Target, an HPt domain-containing protein from Vibrio (possibly a single domain of it): MDEFNLLQNDKIVSLSAQVGEEMMSALLDLFKQELQQYIGQVESIDINSQTREQIARTCHAIKGSAPSFGAILLTEKAAEMDGFYKQQRFSEFDQQCAGLLSILRRTVYKLEQLQQQLR

Starting binder, a nanobody (VHH) of 116 residues: QVQLVESGGGLVRTGGSLRLSCAASGSEYGYYITKWYRQAPGLQREWIATILPRGKTFYASSVEGRFTGSRENEETVYLYLNNLEPEDTAVYYCEVFDLSTLQSYWGQGTQVTVSS

Predicted structure:
Amino acid sequence: MDEFNLLQNDKIVSLSAQVGEEMMSALLDLFKQELQQYIGQVESIDINSQTREQIARTCHAIKGSAPSFGAILLTEKAAEMDGFYKQQRFSEFDQQCAGLLSILRRTVYKLEQLQQQLR
Amino acid sequence: QVQLVESGGGLVRTGGSLRLSCAASGSEYGYYITKWYRQAPGLQREWIATILPRGKTFYASSVEGRFTGSRENEETVYLYLNNLEPEDTAVYYCEVFDLSTLQSYWGQGTQVTVSS
């Protein structure tokens, strides 16, 4: 269940058919690089108003890009956290950061496996 | 629904430069691939450049080194046309592919005319 929603193959195949193999490779590289940057931002152990705002901007960015790659778990977590931030429910927002980091790391691992298979 | 506005075309002498603009609006997240095409009278539409969401750009060999694409932000891309020649005369179109919806949108075209 979780593996299917981590990176949906049928979404990747559909996107690849639309944009072509060369472009799909570039998009996967882009998405992975973005997620690796986000991991670095979330790994901060010092949550405050400034770092919380940065993580919220990251959640907003994930909501923009992740659906296109079928990264359902990541999309859902980011949407949930974005909602908590906008409602100023900061305790609930903070509680989700570890889960976000876990999903980010698992998604990058899945992307690396996918890229090796498509070489 | 995404709305596109192309602009920046016009009349220029051989060797001149222009900046074309493609602005897309109507999507909350704006995660797009933007492509530039041109079509001269009596010819088939020709792909000339592709700009990814983060600004990485690919060019057709016919324009590489003379044309430069850039992404200003999620909604707006530019195409810089340098060292223009009469054969560059065409209507230039942008196509925006919305990665979240898998839908394409086309601009109305902007005329570029290069005089001898």

The site lay on the target's helices, where hydrophobic Leu15, Val19, Met23, Leu27 and Leu30 were accompanied by Glu34 and a more polar stretch from His60 to Ser68. At the start, the binder's CDR1 tyrosines faced that stretch, CDR2 covered target Met23, Leu30 and Glu34, and CDR3 reached target Leu15, Val19, Leu27 and Ser68. Numbering runs sequentially along each chain, not by an antibody scheme.

All structures and binding outcomes here were computed, and none was measured in an assay. Each mutant was made from, and compared with, the best design so far, called the template.

## Mutant 1: positions 29 and 58

With p.Tyr29Gly/p.Phe58Lys, predicted affinity increased. In CDR1, Tyr29 had packed against target His60, Lys63 and Gly64 and hydrogen-bonded to Lys63, whereas glycine only grazed Gly64. In CDR2, Lys58 gave up the phenylalanine's contact with target Met23. These losses did not explain the gain, although binder Tyr31 newly reached target Ser68 and Phe69, and the Ser100 backbone bonded to target Lys11. Both mutations entered the template.

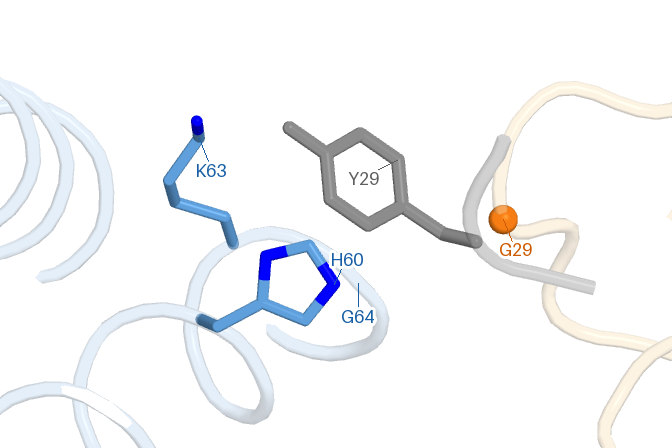
Close-up of p.Tyr29Gly, with the old side chain gray, the new one orange, and target His60, Lys63 and Gly64 blue. Only one of the repeated predictions is pictured each time, with dashes for its possible hydrogen bonds; the description keeps to bonds found in a majority of the models.

## Mutant 2: positions 29 and 99

The p.Gly29Tyr/p.Leu99Met mutant was predicted to bind more tightly. Tyr29 recovered its earlier contacts. In CDR3, Leu99 had rested on target Leu15 and Leu27, while Met99 lay against Ser68 and Phe69 and hydrogen-bonded to Ser68 through its backbone. The pose shifted, letting binder Tyr31 bond to target Glu34 and binder Lys35 to the backbone of target Gln18. Flexible, unbranched methionine may have helped the loop settle, though the tyrosine could share the credit. This became the template.

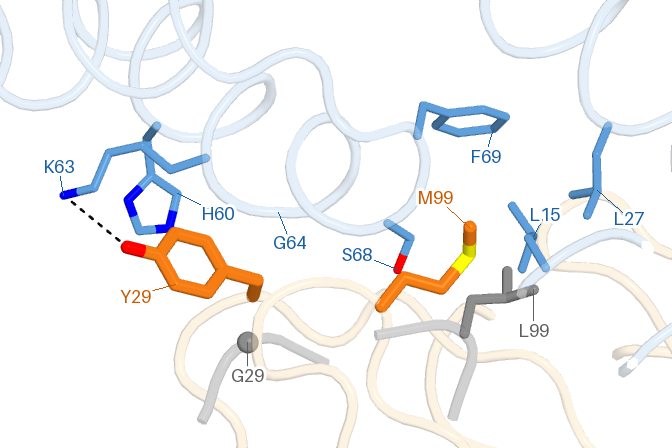
p.Leu99Met and p.Gly29Tyr with target Leu15, Leu27, His60, Lys63, Gly64, Ser68 and Phe69.

## Mutant 3: positions 33, 58 and 100

After p.Ile33Pro/p.Lys58Arg/p.Ser100Pro, the model judged binding far less likely and found no reliable pose. In the template, Ile33 touched target Val19, Lys58 touched target Met23, and Ser100 paired its backbone with that of target Gly64. Proline lacks an amide hydrogen and restricts the backbone, so either proline could have been disruptive.

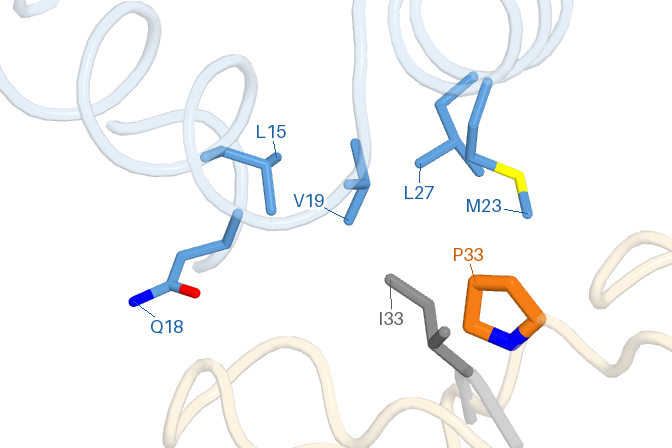
p.Ile33Pro near target Leu15, Gln18, Val19, Met23 and Leu27.

## Mutant 4: position 54

On its own, p.Arg54Leu sharply decreased predicted affinity. Leucine kept the CDR2 arginine's packing on target Leu30 but lost its salt bridge to Glu34. Farther away, a backbone bond from binder Met99 to target Ser68 disappeared, as did the contact of binder Leu102 with target Pro67. A purely hydrophobic side chain may have been a poor neighbor for the target's glutamate.

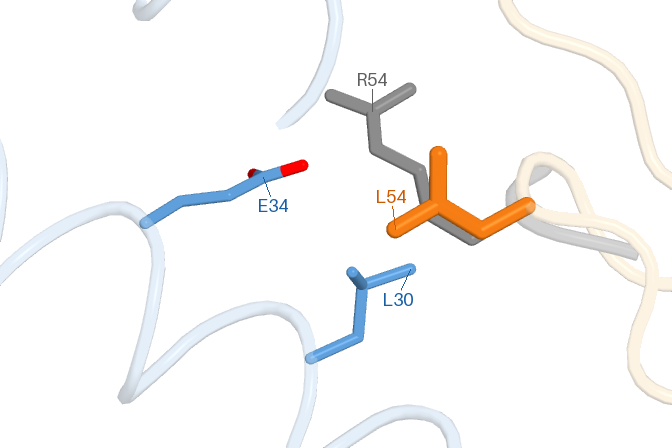
p.Arg54Leu beside target Leu30 and Glu34.

## Mutant 5: positions 52 and 100

The p.Leu52Val/p.Ser100Asp mutant came out far behind in the prediction, with no dependable placement. Leu52 had spanned target Met23 and Leu27, which the shorter valine might not reach. Aspartate put a charge where Ser100 had fitted closely against target Gly64. Either could have been responsible.

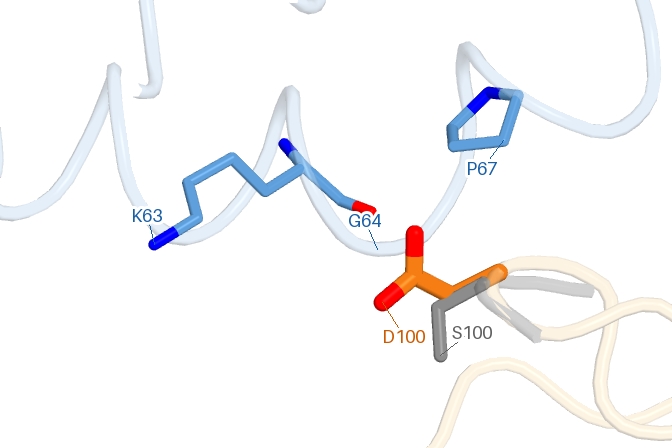
p.Ser100Asp, laid onto the template's pose, with target Lys63, Gly64 and Pro67.

## Mutant 6: positions 35 and 97

For p.Lys35Asn/p.Phe97Ser, predicted affinity fell steeply, and the pose was uncertain. Both original residues had engaged target Gln18, Lys35 by bonding to its backbone and Phe97 by packing against it. Their much shorter replacements probably left that part of the site uncovered.

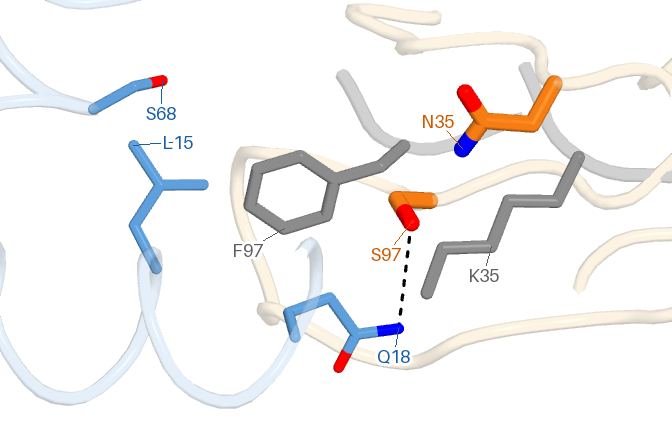
p.Phe97Ser and p.Lys35Asn near target Leu15, Gln18 and Ser68.

## Mutant 7: positions 56 and 99

With p.Lys56Leu/p.Met99Leu, the nanobody was predicted to bind more weakly. Lys56 in CDR2 had lain against target Met23 and Ala26, where leucine made no lasting contact. Leu99 returned to target Leu15 and Leu27, abandoning the backbone bonds to Ser68. The pose shifted and binder Tyr31 lost target Glu34, partly reversing the rearrangement seen in mutant 2.

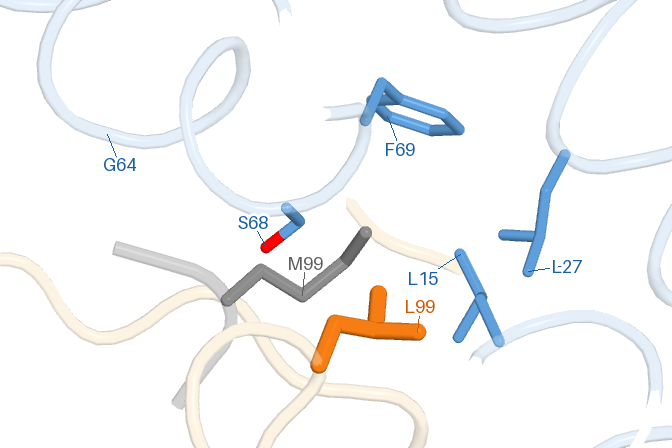
p.Met99Leu among target Leu15, Leu27, Gly64, Ser68 and Phe69.

## Mutant 8: positions 52 and 53

By the model, p.Leu52Phe/p.Pro53Met was much less likely to bind, and no trustworthy pose emerged. Leu52 had already covered target Met23 and Leu27, so an aromatic ring may have crowded them. Pro53 had only brushed target Leu27, but its rigidity may have held CDR2 in shape.

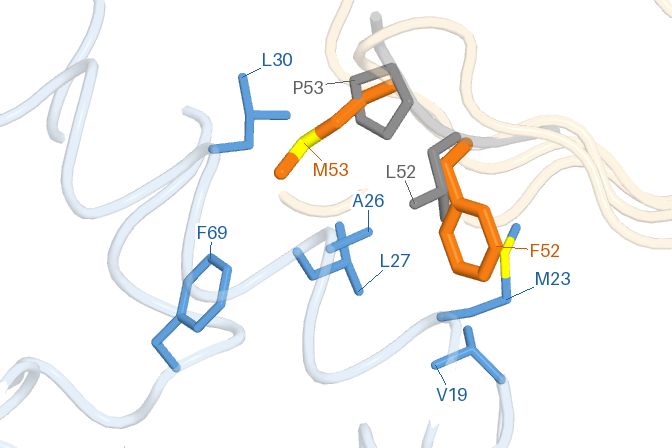
p.Leu52Phe and p.Pro53Met, laid onto the template's pose, with target Val19, Met23, Ala26, Leu27, Leu30 and Phe69.

## Mutant 9: positions 58 and 99

A large drop in predicted affinity followed p.Lys58Tyr/p.Met99Ile. Tyr58 left target Met23 and scarcely reached Ala26. Ile99 packed on target Leu15, Leu27 and Ser68 but lacked methionine's backbone bonds. As in mutant 7, the pose shifted and binder Tyr31 lost target Glu34. This suggested that branching at position 99 suited the template's pose poorly, although neither mutant isolated it.

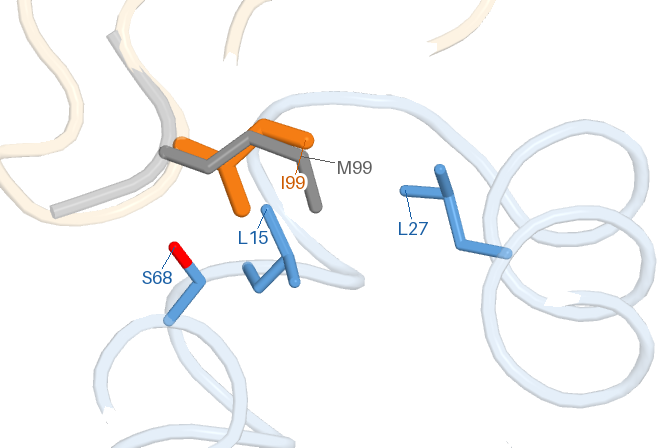
p.Met99Ile with target Leu15, Leu27 and Ser68, the old binder laid onto the new pose.

## Mutant 10: positions 28 and 29

The p.Glu28Ile/p.Tyr29Gly mutant was predicted to bind far more weakly. Glu28 had packed on target His60 and formed a salt bridge with Lys86, while Tyr29 held His60, Lys63 and Gly64. Neither replacement kept a steady contact, the pose moved, and binder Met99 lost its backbone pairing with target Ser68. Gly29 had been tolerated in mutant 1, so its cost plausibly depended on Glu28 or on the pose.

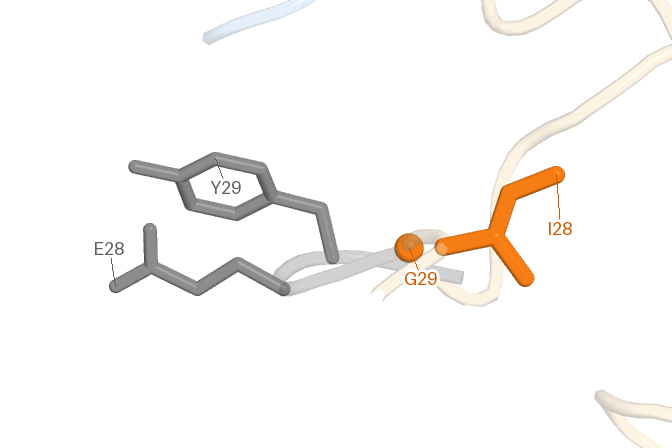
p.Tyr29Gly and p.Glu28Ile, the old binder laid onto the new pose, with no target residue close enough to be drawn.

## Mutant 11: position 56

Predicted affinity was essentially unchanged by p.Lys56Arg. Arginine packed against target Met23 and Ala26 as lysine had, and binder Met99 added a contact with target Leu27. The long, positively charged side chains appeared interchangeable here, and the template kept lysine.

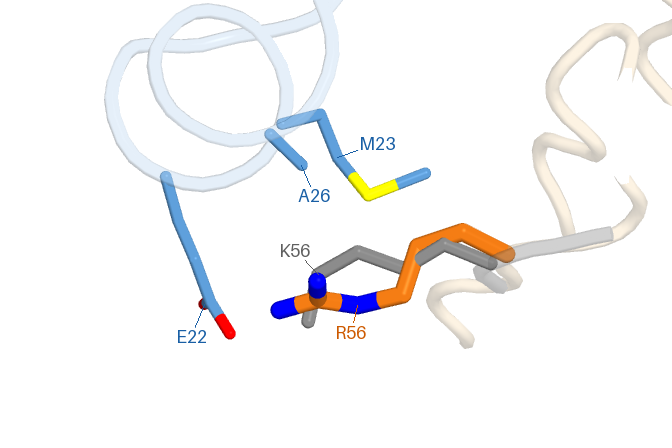
p.Lys56Arg beside target Glu22, Met23 and Ala26.

## Mutant 12: positions 29 and 54

With p.Tyr29Leu/p.Arg54His, the design fell far behind in the prediction. Leu29 retained none of the tyrosine's contacts with target His60, Lys63 and Gly64. His54 packed on target Ala26 and Leu30 but made no salt bridge to Glu34. Binder Met99 gained packing on target Leu15 and Leu27 while losing its backbone pairing with Ser68. The extra hydrophobic contact apparently could not offset the losses.

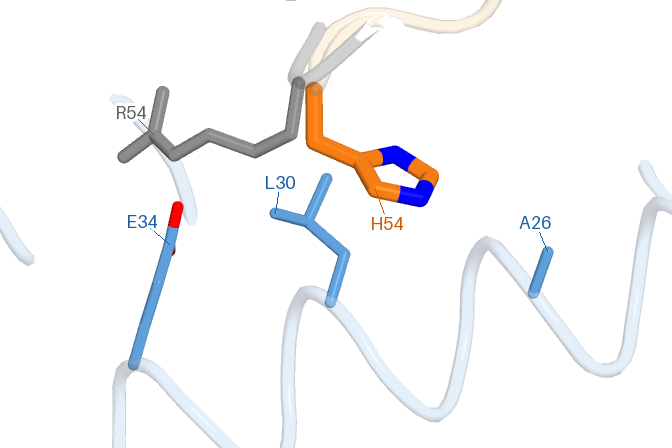
p.Arg54His with target Ala26, Leu30 and Glu34.

## Mutant 13: positions 33, 50 and 53

Binding became much less likely, by the model, after p.Ile33His/p.Thr50Leu/p.Pro53Leu, and the nanobody could not be placed with confidence. Ile33 had touched target Val19, Thr50 had touched Met23, and Pro53 had skimmed Leu27. A polar ring and larger side chains may have fitted badly against this hydrophobic surface, but their effects could not be separated.

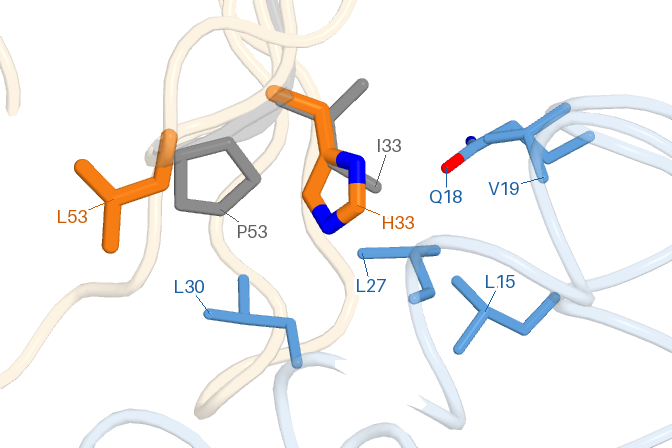
p.Ile33His and p.Pro53Leu, laid onto the template's pose, with target Leu15, Gln18, Val19, Leu27 and Leu30.

## Mutant 14: positions 31, 35 and 53

The p.Tyr31Asn/p.Lys35Ile/p.Pro53Phe mutant lost a great deal of predicted affinity. Tyr31 had packed on target Gly64 and Ser65 and bonded to Glu34, whereas asparagine made no stable contact. Ile35, unable to replace the lysine's hydrogen bond, merely grazed target Gln18 and Val19. Phe53 met target Met23 in a different overall pose, perhaps because the polar contacts that oriented CDR1 were gone.

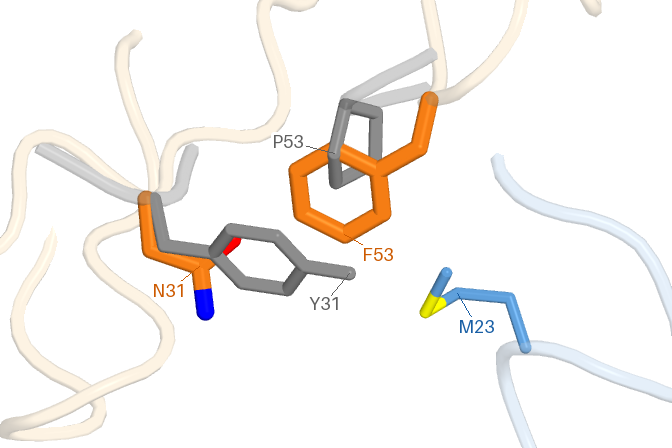
p.Tyr31Asn and p.Pro53Phe with target Met23, the old binder laid onto the new pose.

## Mutant 15: positions 33, 52 and 54

For p.Ile33Thr/p.Leu52Ser/p.Arg54Ile, the model predicted much weaker binding and gave no convincing pose. Small polar residues replaced those that had covered target Val19, Met23 and Leu27, while isoleucine replaced the charged partner of target Glu34. The combination probably mismatched both the hydrophobic patch and its acidic edge.

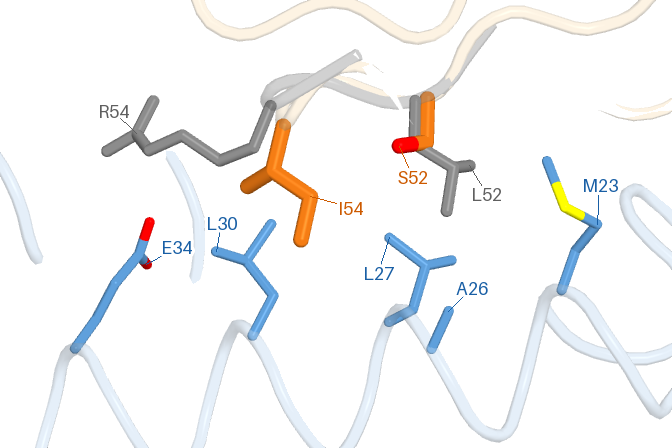
p.Leu52Ser and p.Arg54Ile, laid onto the template's pose, with target Met23, Ala26, Leu27, Leu30 and Glu34.

## Mutant 16: position 97

The single mutation p.Phe97Tyr increased predicted affinity. The CDR3 ring still packed on target Gln18, and the added hydroxyl allowed a hydrogen bond to target Ser68. Gaining a polar partner without sacrificing packing was the likely benefit, and Tyr97 joined the template.

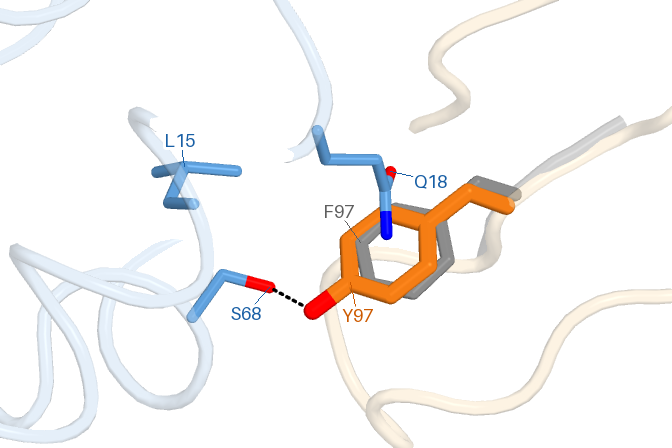
p.Phe97Tyr with target Leu15, Gln18 and Ser68.

## Mutant 17: positions 30, 54 and 102

The p.Gly30Pro/p.Arg54Asn/p.Leu102Ile mutant came out ahead in the prediction. Binder Pro30, like the glycine, made no steady contact, though it may have stiffened CDR1. Ile102 kept the leucine's packing on target Lys11, Pro67 and Ser68. Asn54 stayed on target Leu30 without the Glu34 salt bridge, so that bridge was dispensable here; polar asparagine may have suited the spot better than the leucine of mutant 4. Binder Tyr97 gained packing on target Leu15 and Ser68, while Tyr29 lost target Gly64. No single mutation could be credited, and all three were kept.

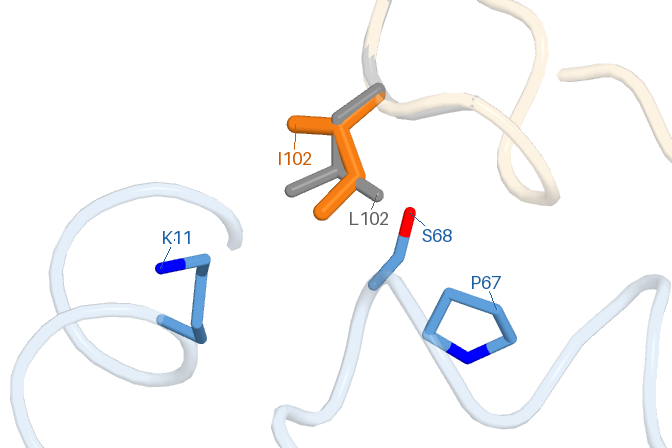
p.Leu102Ile against target Lys11, Pro67 and Ser68.

## What the predictions favored

Mutant 17 was the best design overall, with a confidently modelled interface and a predicted affinity far above the starting nanobody's. It carried p.Gly30Pro/p.Arg54Asn/p.Phe58Lys/p.Phe97Tyr/p.Leu99Met/p.Leu102Ile.

Final sequence: QVQLVESGGGLVRTGGSLRLSCAASGSEYPYYITKWYRQAPGLQREWIATILPNGKTKYASSVEGRFTGSRENEETVYLYLNNLEPEDTAVYYCEVYDMSTIQSYWGQGTQVTVSS

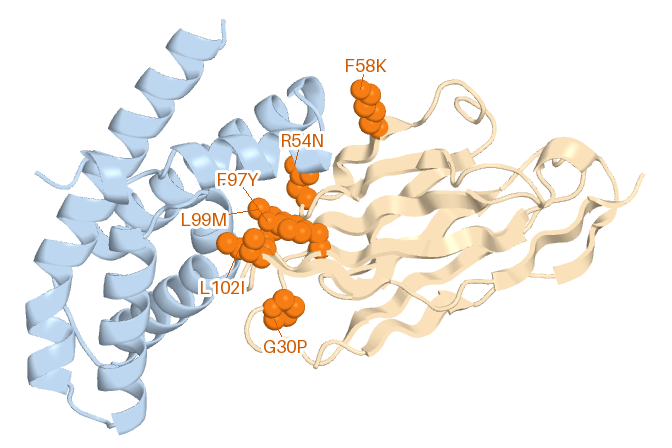
The whole final complex, with the target pale blue, the binder pale orange, and side chains that differ from the start as orange spheres.

In CDR3, the predictions favored a close fit around target Ser68: a hydrogen-bonding aromatic at binder position 97, flexible methionine at 99, small serine at 100 against target Gly64, and an aliphatic residue at 102. In CDR1, they favored acidic Glu28 facing target Lys86, Tyr29 on target His60 and Lys63, Tyr31 reaching target Glu34, and a long hydrogen-bond donor, Lys35, for target Gln18.

Over the target's hydrophobic patch from Val19 to Leu30, the preferred binder residues were the modestly sized Ile33, Thr50, Leu52 and Pro53. Around them, the predictions favored polar side chains: asparagine or arginine at 54, lysine or arginine at 56, and Lys58, which in the final model packed on target Met23 and formed a salt bridge with Glu22.

The clearest thing to avoid was leucine at binder position 54. More tentatively, since these mutations came in combinations, the predictions argued against branching at 99, proline or aspartate at 100, changing the size or polarity of the residues over the hydrophobic patch, and stripping CDR1 of its polar contacts.